User: The target is small myristoylated protein-1 from Trypanosoma: MGCGYSVYSEKDDVIFKHTKAPAPGIRKVVKMFKKENGLLFRLELQGGEWAFYNDTDEYEFHVRYVFNGDSDIDALDDATLSEMDDGTVVVELIVYPRETAMFVKGDITGAQGRVEAQPVSERYKREKIKRKVLAKGG

The starting nanobody is: EVKLVESGGGLVQPGGSLRLSCAASGSRFVFILMGWYRQTPGKQRDLVADINLVGDTHYGDSVKGRFTISRDNTKNTVYLQMNSLKPEDTAVYYCYGSFDESNEYWGQGTQVTVSS

Backbone model:
Amino acid sequence: MGCGYSVYSEKDDVIFKHTKAPAPGIRKVVKMFKKENGLLFRLELQGGEWAFYNDTDEYEFHVRYVFNGDSDIDALDDATLSEMDDGTVVVELIVYPRETAMFVKGDITGAQGRVEAQPVSERYKREKIKRKVLAKGG
Amino acid sequence: EVKLVESGGGLVQPGGSLRLSCAASGSRFVFILMGWYRQTPGKQRDLVADINLVGDTHYGDSVKGRFTISRDNTKNTVYLQMNSLKPEDTAVYYCYGSFDESNEYWGQGTQVTVSS
């Protein structure tokens, strides 16, 4: 039975280890680590948005992009936007395990991105377990 | 500053074993990919083995089944267990690590010599 699953890039095999579809309306998927599936993916969505999908269980990814001052972009949801004195725009986001997090929307030109990985904290793990328990008990 | 420090190289007889270690310092982030390349004089560096953040591994054809790569992300350290060593394994072994394709770091290399 067909569903609105996204189109892969012809040059890259994209395999999501923990989901068949990390978001609806995906037009393009970019592996943030070119040789690696199952880590971090950038998603270009039908609404002109970028999002990131974290396909790991234990790592958060710290995403930082620098955009030209010519770019006309808005940060989405939990992403934070800072405008530098020279007009360049920096957008940052932490993407938690198994999460698709919205990033930016707009005219995206001249972007340079950096991604770093860090294990999630023990506090984060405990808070996630507590949220699961409360949701079941509620 | 990010640094990679190798240890464990040396002289060993054919059929012997060595264990290489490479510890990274200077960053609170873990490498997405860590691994080992080796080089003999006059040749390009060849992949020996690498291992990504979640434990997926790749091995060069000539070492598959004899070498085992592992990593300890809490110490930001990668290990290479080399068994059934042959004279053709003689080379300088380089540790490497990357946060992404634009941020690769290399160790200074450690000599492994397999000789009877």

Where does it sit?

Reply: It lies against target strands carrying Tyr59, Phe61 and Arg114 to Pro119, and loops carrying Lys17, Met32 to Glu36, and Leu39. Numbering is sequential along each chain, not by an antibody scheme. Every structure and outcome here is computed, with nothing measured.

User: With that as the template, what does V54L do?

Reply: Computed binding is essentially unchanged, so the template stays. In CDR2, Val54 rests against the target's Leu39 and Thr56. Leucine keeps both and reaches Gly38, but the binder's Leu53 loses contact with target Phe61, which may cancel the gain.

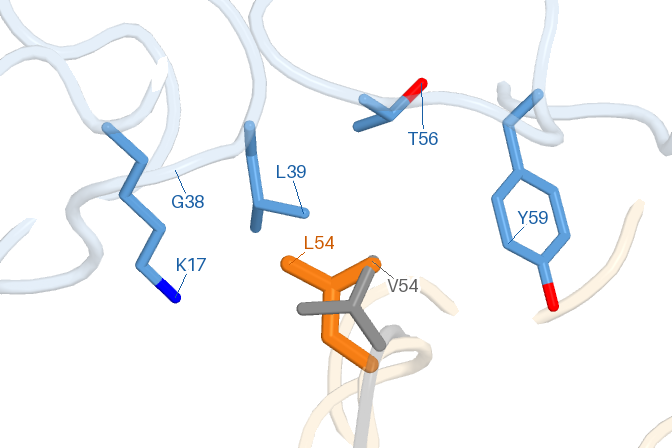
V54L near target Gly38, Leu39 and Thr56, with the old side chain gray, the new one orange and target residues blue. Here and below, any dashes link polar atoms that lie close in one sampled model; the description keeps to bonds found in a majority of the models.

User: And D56Q?

Reply: It comes out behind in the prediction. Asp56 in CDR2 forms a salt bridge with target Lys17, and the glutamine mutant has no reliable pose. A neutral amide probably cannot replace that charge pairing.

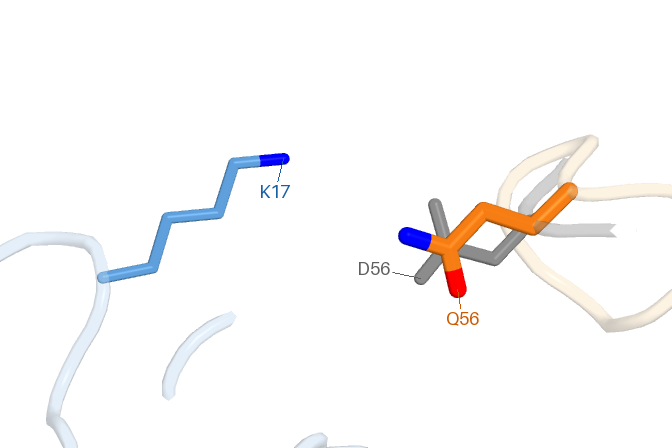
D56Q beside target Lys17.

User: What about I32L?

Reply: Computed binding goes down. Ile32 in CDR1 lies against target Phe33, and with leucine the nanobody cannot be placed confidently. The two are similarly hydrophobic, which suggests that the branching of the side chain matters.

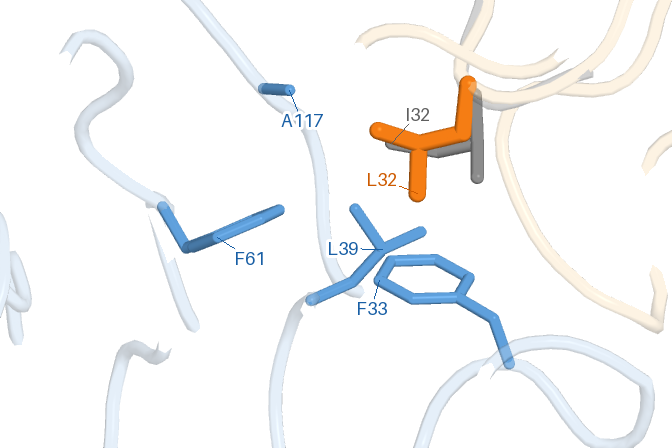
I32L laid onto the template's pose, near target Phe33, Leu39 and Phe61.

User: How does F99L/E101D fare?

Reply: This mutant comes out ahead in the prediction and becomes the template. In CDR3, residue 99 only grazes target Phe33 and Val115 before and after, while residue 101 stays against target Lys34. Between them, the binder's Asp100 gains a salt bridge to target Arg114. That may explain the gain, but neither substitution can be credited alone.

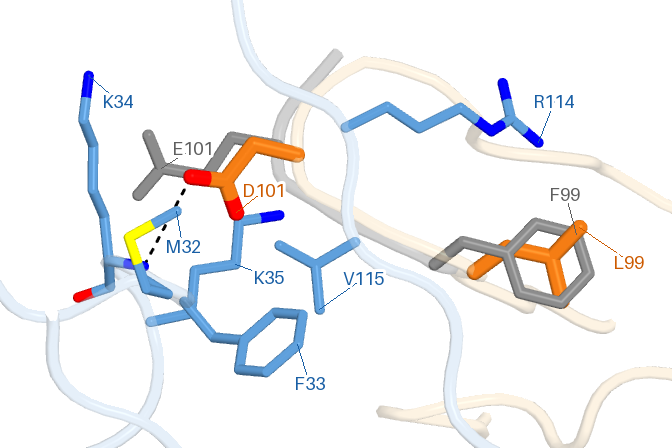
F99L/E101D with target Phe33, Lys34, Arg114 and Val115.

User: What happens with L53V/Y96F?

Reply: The pair is computed to be unfavorable. Leu53 in CDR2 leans on the target's Tyr59 and Phe61, whereas Tyr96 in CDR3 has no consistent contact in this template. The mutant's pose is uncertain. Valine may be too short to reach those rings, though the two effects cannot be separated.

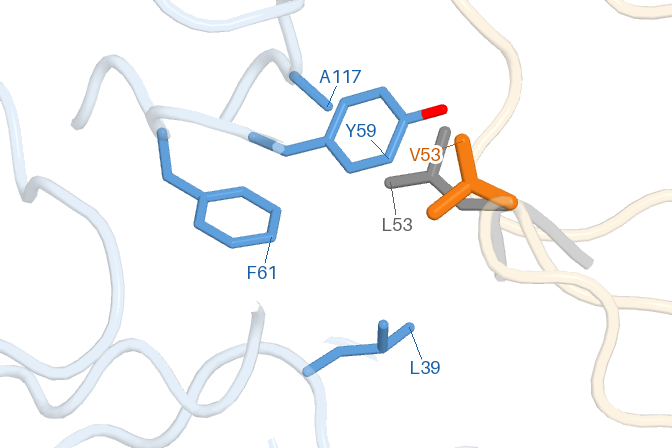
L53V near target Leu39, Tyr59 and Phe61.

User: And D101R?

Reply: Computed binding drops sharply. The binder's Asp101 sits against target Lys34, and arginine leaves no dependable pose. Glutamate and aspartate both fit here, so a long, positive side chain beside the lysine is the likely problem.

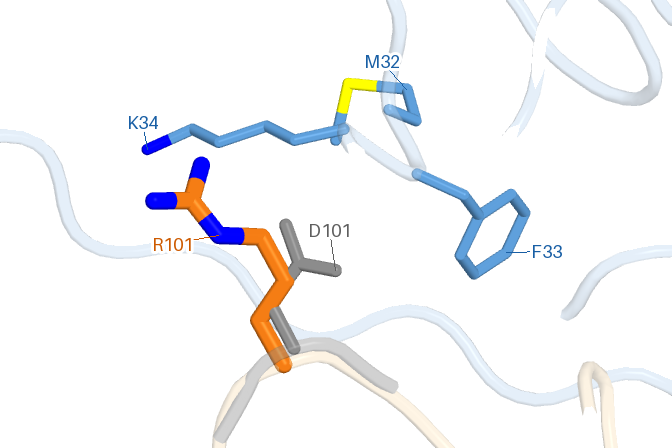
D101R laid onto the template's pose, beside target Met32, Phe33 and Lys34.

User: What does N52T do?

Reply: It falls far behind in the prediction. Asn52 in CDR2 touches target Glu36 and hydrogen-bonds to it, while the mutant has no trustworthy placement. Threonine can donate a hydrogen bond too, but perhaps lacks the reach.

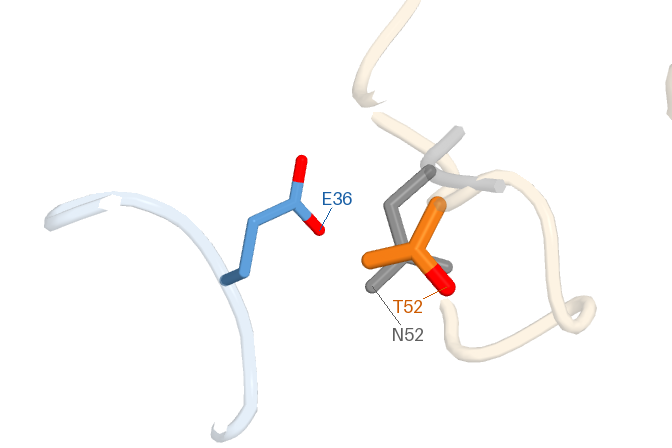
N52T beside target Glu36.

User: How about D100N?

Reply: Computed binding goes up greatly, and this mutant is the new template. The binder's residue 100 trades its salt bridge with target Arg114 for contact with Val115 and a hydrogen bond to that residue's backbone. Binder Asp101 also gains contact with target Phe33. Unlike aspartate, asparagine has a side-chain hydrogen-bond donor, which may suit this strand better than a charge does.

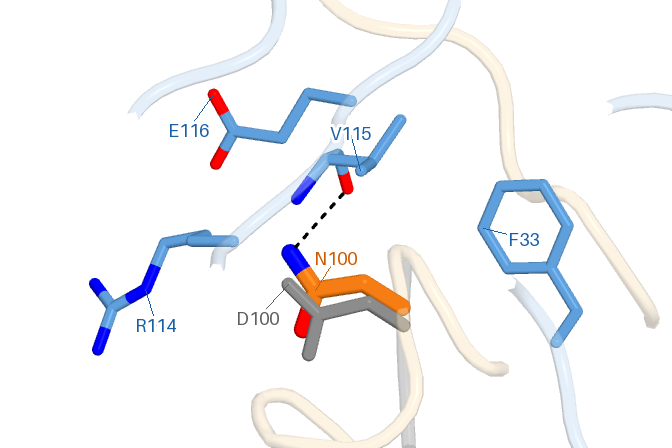
D100N with target Phe33, Arg114 and Val115.

User: And R28T?

Reply: It is computed to be favorable and joins the template. Arginine and threonine at this CDR1 position both merely brush target Gln118, so the contacts do not explain the gain.

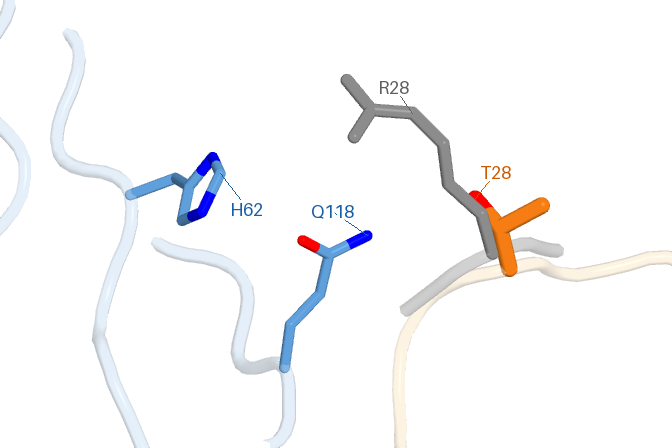
R28T near target His62 and Gln118.

User: What comes of N52Y?

Reply: Computed binding falls steeply. Tyrosine lies against target Lys35 and Glu36 but lacks asparagine's hydrogen bond. Although binder Ile32 gains contact with Glu36, binder Leu33 loses target Lys35, and binder Val54 loses target Leu39 and Tyr59. The bulky ring seems to unsettle the surrounding fit.

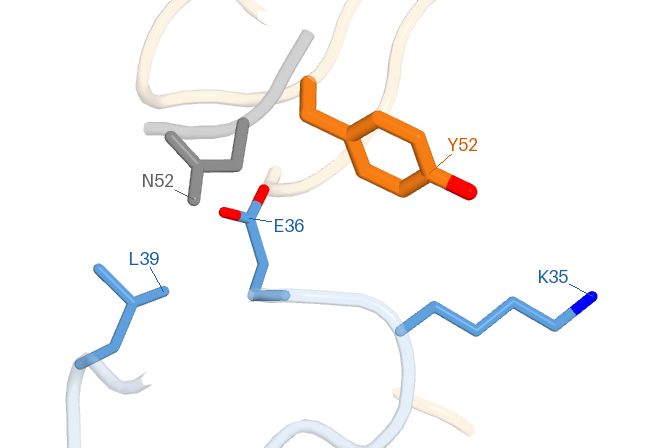
N52Y with target Lys35, Glu36 and Leu39.

User: What about L33D/D56S?

Reply: This mutant is computed to be highly unfavorable, and its pose is unresolved. In the template, Leu33 in CDR1 rests on target Lys35, and the binder's Asp56 pairs with target Lys17. Removing either the nonpolar contact or the charge pair could be responsible.

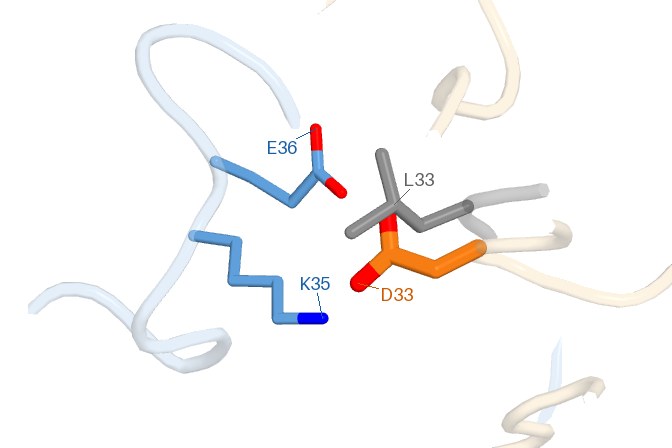
L33D near target Lys35 and Glu36.

User: How does I32W do?

Reply: It comes out far behind in the prediction. Isoleucine nestles against target Phe33, but tryptophan yields no convincing pose. Together with I32L, this suggests a space that is selective about shape and cannot take a large ring.

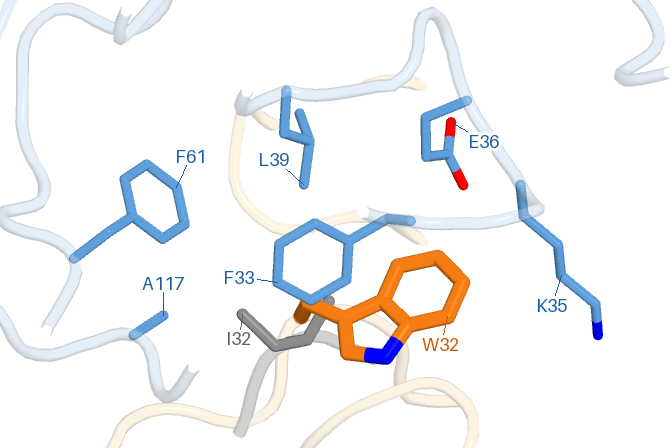
I32W among target Phe33, Leu39, Phe61 and Ala117.

User: And N52D?

Reply: Computed binding goes down by a wide margin. Aspartate loses the hydrogen bond and contact with target Glu36 and only skims Leu39, while binder Asp101 loses target Phe33. Since size hardly changes, repulsion from Glu36 and the missing donor are plausible causes.

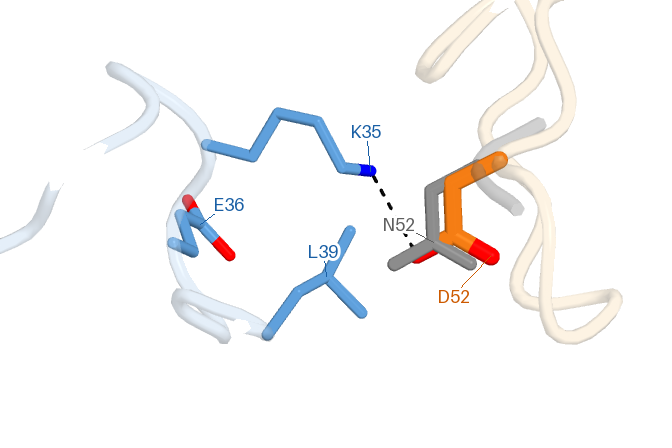
N52D with target Lys35, Glu36 and Leu39.

User: What does N103E do?

Reply: It comes out about level in the prediction and is not carried forward. Asn103 in CDR3 scarcely meets target Arg114 and Glu116. Glutamate puts a like charge close to Glu116, perhaps tolerated because the position is peripheral.

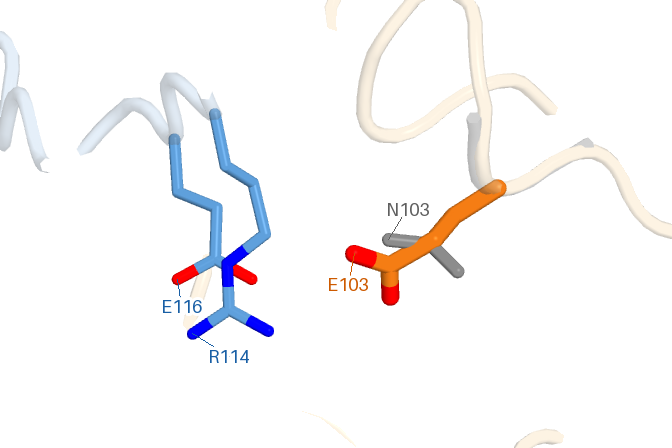
N103E near target Arg114 and Glu116.

User: And L53E?

Reply: The substitution is computed to be strongly unfavorable. The binder's Leu53 sits against target Leu39, Tyr59 and Phe61, and glutamate gives no reliable pose. Burying a charge in that hydrophobic patch is probably costly.

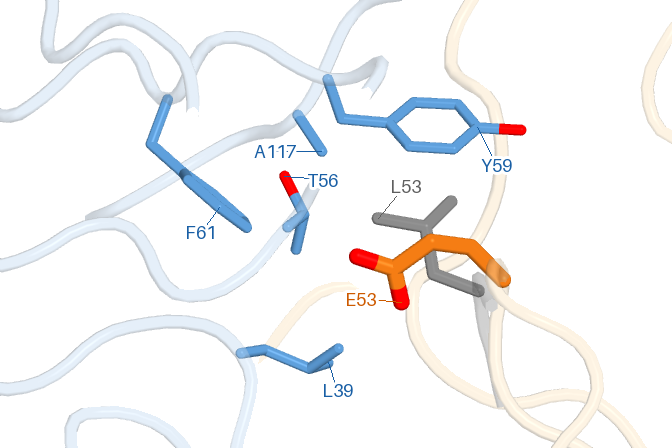
L53E laid onto the template's pose, near target Leu39, Tyr59 and Phe61.

User: Which design is best overall?

Reply: R28T/F99L/D100N/E101D comes out far ahead of the start in the prediction, with moderate confidence in its modelled interface. Its sequence is: EVKLVESGGGLVQPGGSLRLSCAASGSTFVFILMGWYRQTPGKQRDLVADINLVGDTHYGDSVKGRFTISRDNTKNTVYLQMNSLKPEDTAVYYCYGSLNDSNEYWGQGTQVTVSS

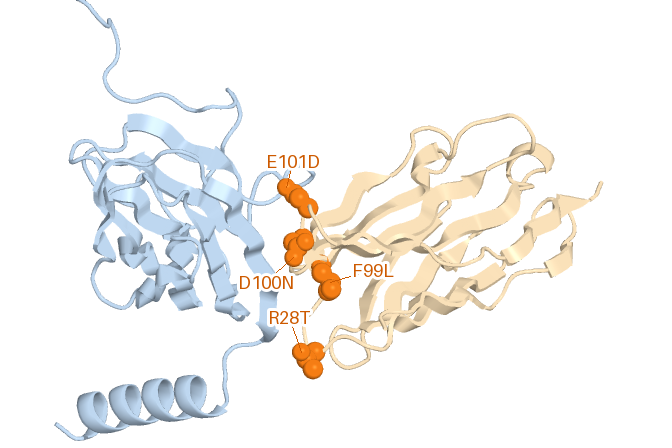
The final complex, with the target pale blue, the binder pale orange and the side chains of R28T/F99L/D100N/E101D as orange spheres.

User: What does this target want from a binder?

Reply: The predictions favor well-fitted nonpolar side chains: binder Ile32 on target Phe33, binder Leu53 on target Leu39, Tyr59 and Phe61, and valine or leucine at binder position 54. The binder's Phe29 and Val30 also line the target strand around Ala117, though no mutant tests them.

Among polar contacts, they favor neutral amides at binder positions 52 and 100, hydrogen-bonding to target Glu36 and the Val115 backbone respectively. They also favor acidic residues at binder positions 56 and 101, beside target Lys17 and Lys34, and threonine over arginine at 28, for no evident reason.

On the binder, the predictions argue against reshaping or enlarging Ile32, replacing Asn52 with threonine, tyrosine or aspartate, putting an acid at 53, neutralizing Asp56, or placing a positive charge at 101.